Researcher: The starting design is a nanobody against a HIRAN domain-containing protein from Azospirillum argentinense.

Target: MFEFAILAWKIDYSFTSNPGRFARGPYEEYQHLEVITRLVRPVRHAGKTVTVVLLGKRGTDAILNAPERSADTAPHVGTLTMRGEHRQYLGALPATAVWGLVAALGADKVRAITMNGTALSRGSASIHWISFTDALEPDEDPA

Nanobody: EVQLVESGGGVVQPGGSLRLSCVASRITIANNVMAWYRQTPGNQRDWLATILPRRPPEYADSVKGRFTVSRDNAKNTVYLQMNSLRPEDTALYYCRDEINSYWGQGTLVTVSS

Folding the sequences together gives this model.
Amino acid sequence: MFEFAILAWKIDYSFTSNPGRFARGPYEEYQHLEVITRLVRPVRHAGKTVTVVLLGKRGTDAILNAPERSADTAPHVGTLTMRGEHRQYLGALPATAVWGLVAALGADKVRAITMNGTALSRGSASIHWISFTDALEPDEDPA
Amino acid sequence: EVQLVESGGGVVQPGGSLRLSCVASRITIANNVMAWYRQTPGNQRDWLATILPRRPPEYADSVKGRFTVSRDNAKNTVYLQMNSLRPEDTALYYCRDEINSYWGQGTLVTVSS
């Protein structure tokens, strides 16, 4: 379980036409929500700054019901990297969820992020659960 | 179906260089987030580098200064230039579409005398 306090955030958005035949359609969008956080749990990493990058997937609500698209890995929602000064979560959400989070962040109704996944191995963890809440849970005694 | 095909792996001596390629189909890489990972037996995949639209590339500390990620939008291809290779860089190297969660099948790099 990883828990983070939100410090700041910013959103970058672009909408573009696709000039080639490499894309699924004539238009693409790019959503990059960057949330600057301080890790609170586990205590051994507490105080470290972690950037949470949330990318918007196209395809909207169909993503939630789509079959797994990776042939070689179990489903997961993103990757947490804790290697030296590179401390980042990178994951994708439905595009509509990213906009909902931007609105909630702007209204100061999301102040904490929690994650669960595999243990850190060689500085990385596969995350299979991420949650956004209005408050951190009260601090438990440091281990 | 989105496909990512890595190539350029091989055997090199310590201190040598290799350039890996990742050719994408059914997605446009220009406005996508692409990354390189590597895996040794018995371990999960380690993140190495990420290339994002309109932002500087990001690197793991272990490869910063030795590896460079770039893209060629006309060829829909992402590259990993690997310099000053070490025996500990021996691994199976993967590219990944970070937005759509697709992996390539990997290309093997072996650094040995």
């Amino acid at each position: 379980m990883f828990e983070f306090a939100i410090l700041a955030w910013k959103i970058d958005y672009s909408f573009t036409s696709n000039p080639g035949r490499f894309a699924r359609g004539p238009y693409e969008e790019y959503q990059h929500l960057e949330v600057i956080t301080r890790l609170v749990r586990p205590v051994r990493h507490a105080g470290k700054t972690v950037t949470v990058v949330l990318l918007g997937k196209r395809g909207t609500d169909a993503i939630l019901n789509a079959p797994e698209r990776s042939a070689d890995t179990a489903p997961h929602v993103g990757t947490l990297t804790m290697r030296g000064e590179h401390r980042q979560y990178l994951g994708a959400l439905p595009a509509t969820a990213v906009w909902g989070l931007v609105a909630a962040l702007g209204a100061d109704k999301v102040r904490a992020i929690t994650m669960n996944g595999t243990a850190l191995s060689r500085g990385s963890a596969s995350i299979h659960w991420i949650s956004f809440t209005d408050a951190l849970e009260p601090d438990e005694d440091p281990a | 179906e989105v496909q990512l095909v890595e190539s350029g792996g091989g055997v090199v001596q310590p201190g040598g260089s290799l350039r890996l390629s990742c050719v994408a189909s059914r997605i446009t890489i220009a406005n996508n987030v692409m990354a390189w990972y590597r895996q040794t037996p018995g371990n999960q995949r380690d993140w190495l580098a990420t290339i994002l639209p309109r932002r500087p590339p990001e690197y793991a500390d272990s490869v910063k200064g030795r590896f460079t990620v770039s893209r060629d939008n006309a060829k829909n291809t992402v590259y990993l230039q690997m310099n000053s290779l070490r025996p500990e860089d021996t691994a199976l190297y993967y590219c990944r579409d970070e937005i759509n969660s697709y992996w390539g099948q990997g290309t093997l790099v072996t650094v040995s005398s």

How does it sit?

Modeller: All structures and outcomes here are computed predictions, untested by experiment. Numbering runs sequentially along each chain, without an antibody scheme. The binder's V33, P53, E98 and I99 cover a patch formed by target Y30, L55, K57 and L90. Its CDR1 backbone pairs with that of target F22, while its framework makes salt bridges to target D72 and R122.

Researcher: Take T28S+P53S. In CDR1, T28 grazes target N18, F22, A23 and E28; in CDR2, P53 rests on target Y30.

Modeller: The pair is expected to hurt, so the starting design remains the incumbent. No reliable pose emerges. Losing proline's rigid ring against the tyrosine may matter, but the edits cannot be separated.

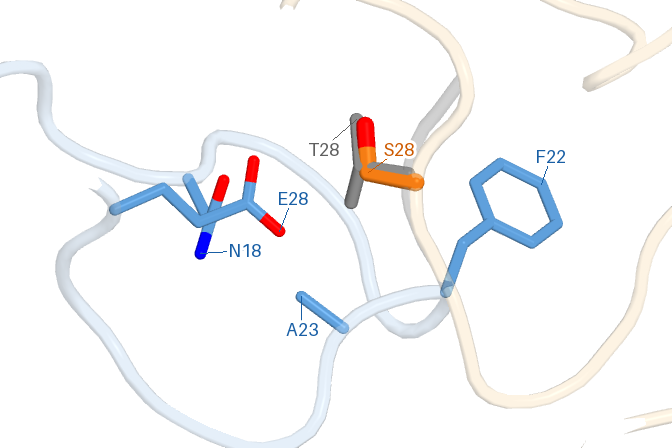
T28S is overlaid on the incumbent's pose, with the old side chain gray, the new one orange, and target N18, F22, A23 and E28 blue. Here and below, any dashes link polar atoms that lie close in one sampled model; a bond that most other predictions lack is treated as absent in the text.

Researcher: And A30G+P53Q+E58D+I99L? Binder A30 has no lasting contact, and P53 meets target Y30. E58 in CDR2 touches target H86 and hydrogen-bonds to Q88, while I99 in CDR3 lies against target L55 and K57.

Modeller: This candidate is also expected to hurt, and its placement is uncertain. Shortening the acid or reshaping either nonpolar contact could be responsible.

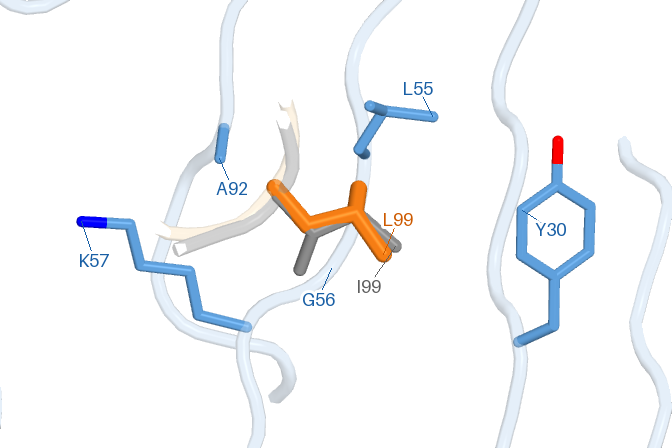
I99L is overlaid on the incumbent's pose near target Y30, L55 and K57.

Researcher: What about I27V+E98D? I27 in CDR1 shares a backbone hydrogen bond with target F22, and E98 in CDR3 leans on target L90.

Modeller: They are expected to hurt, leaving no trustworthy pose. Aspartate may hold its charge awkwardly beside the leucine, though the valine could contribute.

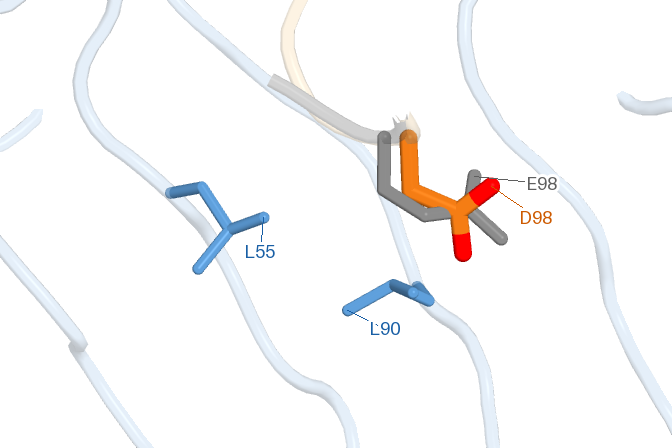
E98D is overlaid on the incumbent's pose beside target L55 and L90.

Researcher: In N31Q+R96N, both old residues make only glancing contact: CDR1's N31 around target T16 and E28, and CDR3's R96 with target H76.

Modeller: Together they are expected to hurt. The binder has no dependable placement, and such faint contacts do not explain why.

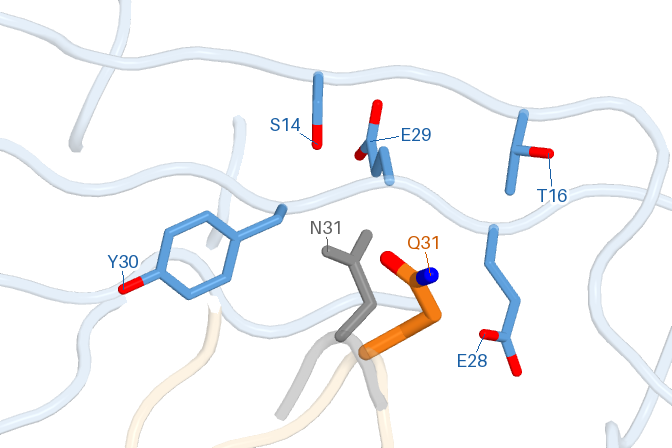
N31Q appears with target S14, T16, E28 and Y30.

Researcher: How does V33T+I99W fare? V33 in CDR1 sits against target Y30 and L55, and I99 against target L55 and K57.

Modeller: It is expected to hurt, with the new contacts unresolved. A polar hydroxyl or a bulky indole may fit this largely nonpolar patch poorly.

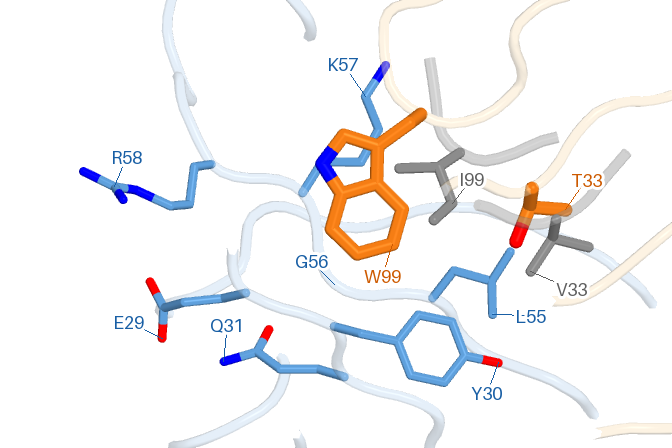
V33T+I99W appears with target Y30, L55 and K57.

Researcher: Consider R26S+N31S+I99N+Y102F. R26 in CDR1 bonds backbone to backbone with target F22, N31 skims target E28 and its neighbours, I99 meets target L55 and K57, and Y102 in CDR3 brushes target R24 and R69.

Modeller: These edits are expected to hurt and yield no convincing pose. Putting polar asparagine against target L55 is one plausible cost.

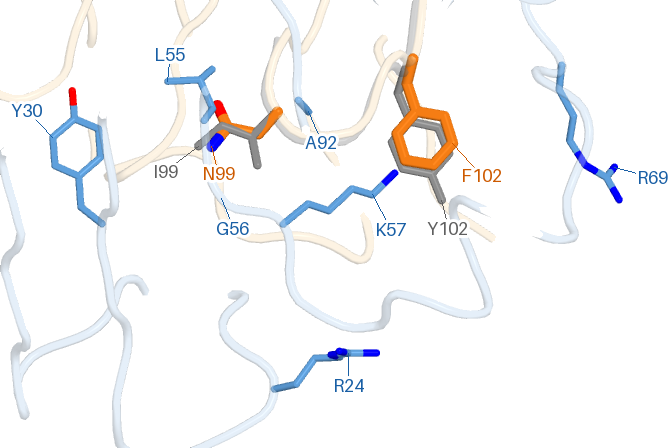
I99N+Y102F is shown with target R24, L55, K57 and R69.

Researcher: What of L52Y? This CDR2 leucine only just reaches target Y30 and H32.

Modeller: It is expected to help, and the candidate becomes the incumbent. Y52 packs against target H32 and hydrogen-bonds to target Q88, while binder R55 gains a salt bridge to target E34. The longer aromatic side chain probably fills space that leucine leaves open.

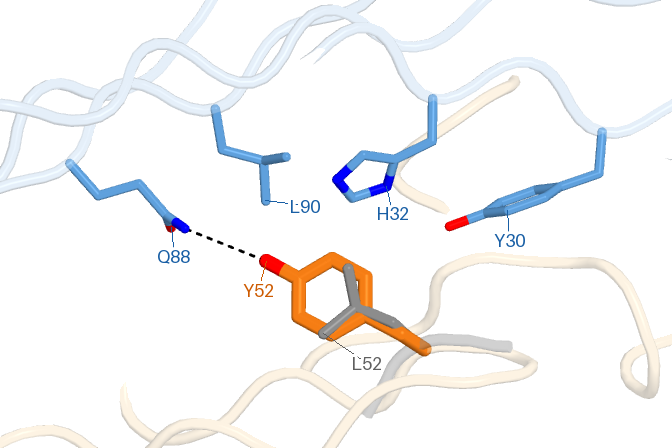
L52Y is shown with target Y30, H32, Q88 and L90.

Researcher: And E98V+Y102V? Binder E98 rests on target L90, and Y102 grazes target R69.

Modeller: The pair is expected to help, and both carry forward. V98 contacts target L55 as well as L90, while V102 has no stable partner. In the framework, Y37 now meets target T79 and Q44 hydrogen-bonds to target S126, although binder Y52 and E58 lose their bonds to target Q88. Replacing a charge with a nonpolar group beside two leucines seems the likeliest benefit, but neither edit appears alone.

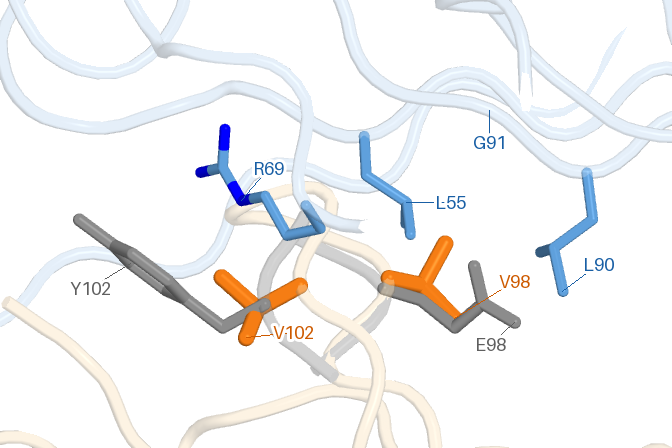
E98V+Y102V is shown with target L55, R69, L90 and G91.

Researcher: What does N31Y do? In this incumbent, N31 packs against target T16 and E28, hydrogen-bonding to the latter.

Modeller: Little change is expected, so the incumbent stays. Tyrosine keeps the packing and reaches target N18 but gives up the hydrogen bond, perhaps an even trade.

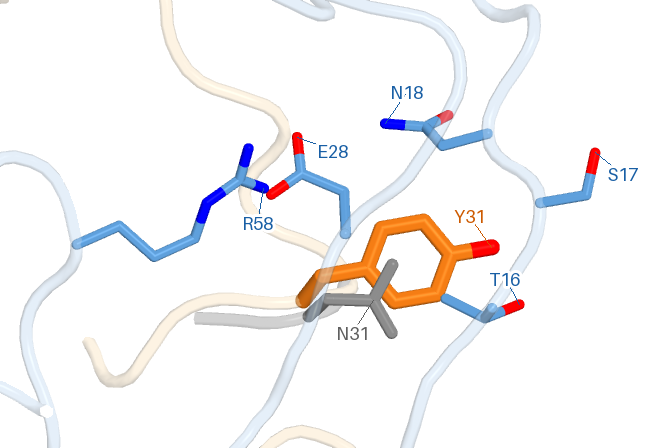
N31Y appears with target T16, N18 and E28.

Researcher: Take N32D+R54N+R55W+S101Y. N32 in CDR1 has no regular partner. In CDR2, R54 hydrogen-bonds to target S14, while R55 touches target H32 and forms salt bridges with D12 and E34, close to the target's positive K10. S101 in CDR3 brushes target K57.

Modeller: This combination is expected to help and becomes the incumbent. D32 forms a salt bridge with target K57, despite the like charge of target E28 nearby. N54 only grazes target S14, and W55 lies across target K10, D12 and H32. Y101 nestles against target I63, V77 and A92, hydrogen-bonding to the A92 backbone. Elsewhere, binder D46 pairs with target R83 and binder R96 bonds to target T79, while binder T28 lets go of target N18. Added aromatic packing and relief of repulsion near target K10 may outweigh the lost salt bridges, though no single edit can take the credit.

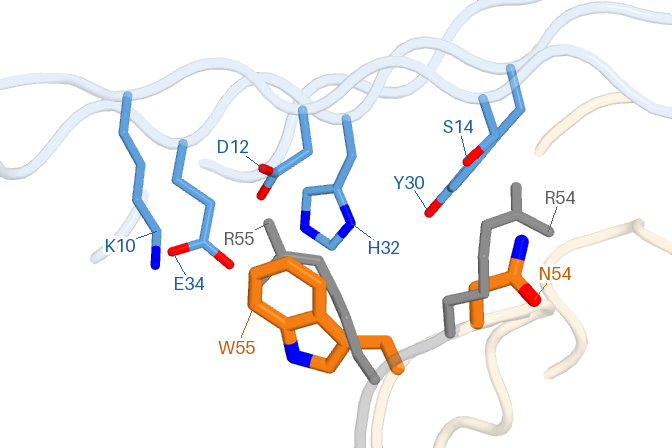
R54N+R55W appears with target K10, D12, S14, H32 and E34.

Researcher: How about Y59S? This CDR2 tyrosine makes only faint contact with target H86.

Modeller: The expected effect is neutral, and the edit is not kept. Serine grazes the same histidine, suggesting that the ring contributes little.

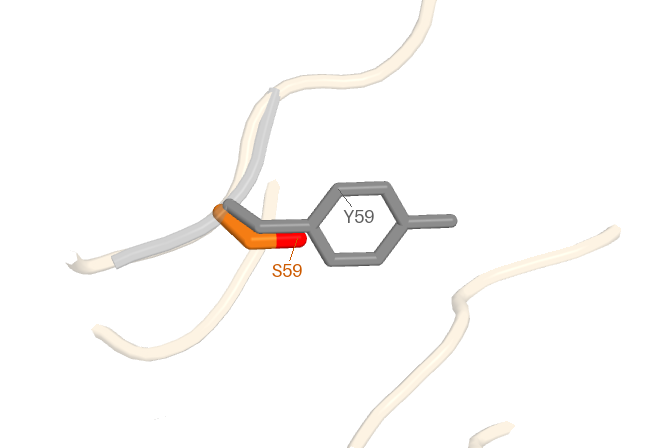
Y59S is shown with no target residue near enough to draw.

Researcher: And V33I+I99P? Both old residues touch target Y30 and L55, and I99 also reaches target K57.

Modeller: They are expected to hurt. I33 keeps valine's partners, but P99 retains only target K57. That lost nonpolar packing probably outweighs new CDR1 contacts with target A23 and N18.

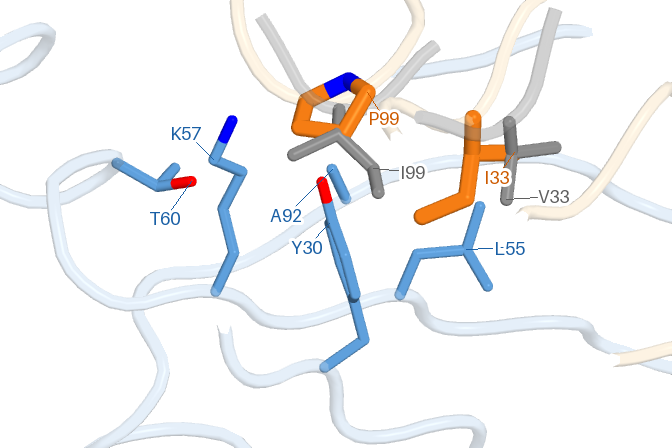
V33I+I99P is shown with target Y30, L55 and K57.

Researcher: Consider Y52S+R96Y+I99V+Y101V. Y52 meets target H32, and R96 hydrogen-bonds to target T79 and the L90 backbone. I99 covers target Y30, L55 and K57, while Y101 holds target I63, V77 and A92.

Modeller: This candidate is expected to hurt badly, and no credible pose remains. Shrinking three packing residues while replacing the hydrogen-bonding arginine likely removes too much support.

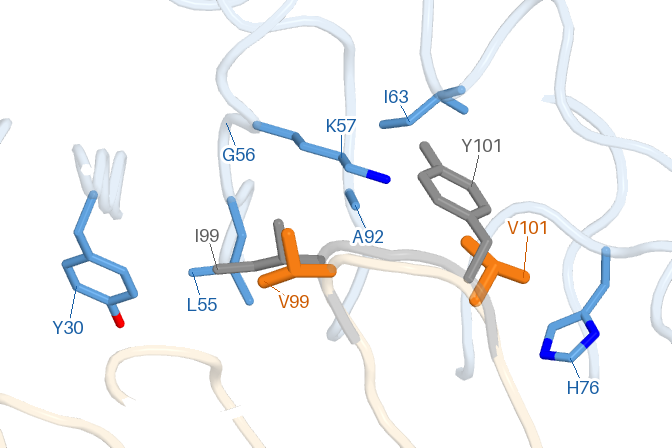
I99V+Y101V appears with target Y30, L55, K57, I63 and A92.

Researcher: What about I27Y+V33G+P53R+N100H? I27 now just skims target F22, and CDR3's N100 skims target K57 and I63. V33 rests on target Y30 and L55, and P53 on target Y30.

Modeller: They are expected to hurt greatly, with the placement unresolved. Glycine removes a side chain and arginine adds bulk and charge, so either could disrupt packing around target Y30.

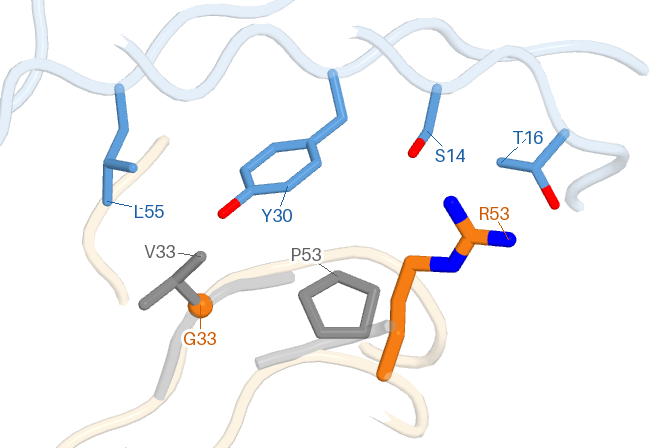
V33G+P53R is overlaid on the incumbent's pose near target S14, T16, Y30 and L55.

Researcher: And R26Y+V98K? Binder R26 now lacks a persistent contact, while V98 sits against target L55, L90 and G91.

Modeller: The pair is expected to hurt severely and gives no reliable pose. A charge among the leucines is the likelier cause, consistent with the gain when valine replaces glutamate, although R26Y cannot be excluded.

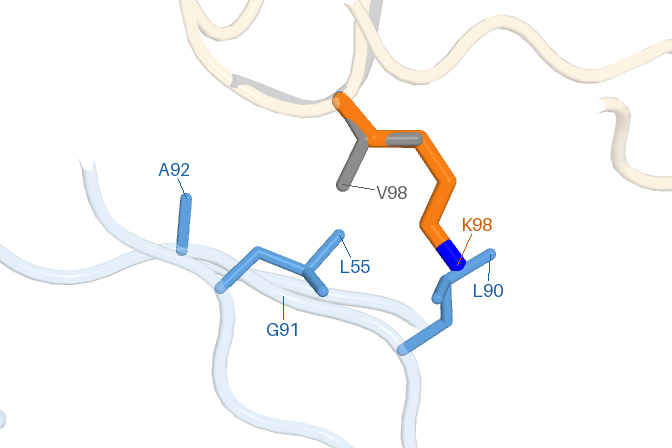
V98K is overlaid on the incumbent's pose beside target L55, L90 and G91.

Researcher: Which design comes out best overall?

Modeller: The one carrying N32D+L52Y+R54N+R55W+E98V+S101Y+Y102V. It is predicted to be far better than the start, with moderate confidence in its interface.

Sequence: EVQLVESGGGVVQPGGSLRLSCVASRITIANDVMAWYRQTPGNQRDWLATIYPNWPPEYADSVKGRFTVSRDNAKNTVYLQMNSLRPEDTALYYCRDVINYVWGQGTLVTVSS

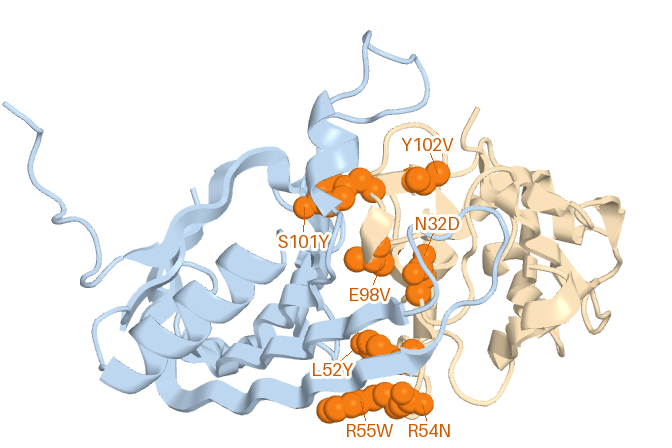
The final complex shows the target in pale blue and the binder in pale orange, with side chains that differ from the start as orange spheres.

Researcher: What does this target want from a binder?

Modeller: The predictions favor compact nonpolar side chains, binder V33, P53, V98 and I99, over target Y30, L55 and L90. Around them, they favor aromatics: Y52 and W55 against target H32, and Y101 against target I63, V77 and A92. Only Y52's benefit is isolated. Polar support comes from D32 pairing with target K57, R96 bonding to target T79, and framework residues such as Y37, Q44 and D46.

They disfavor charge at binder position 98 and stripping away several packing contacts together. Every candidate replacing binder V33, P53 or I99 is expected to hurt, though each also carries other edits. Binder positions 31 and 59 look more forgiving, accepting tyrosine and serine respectively without predicted gain.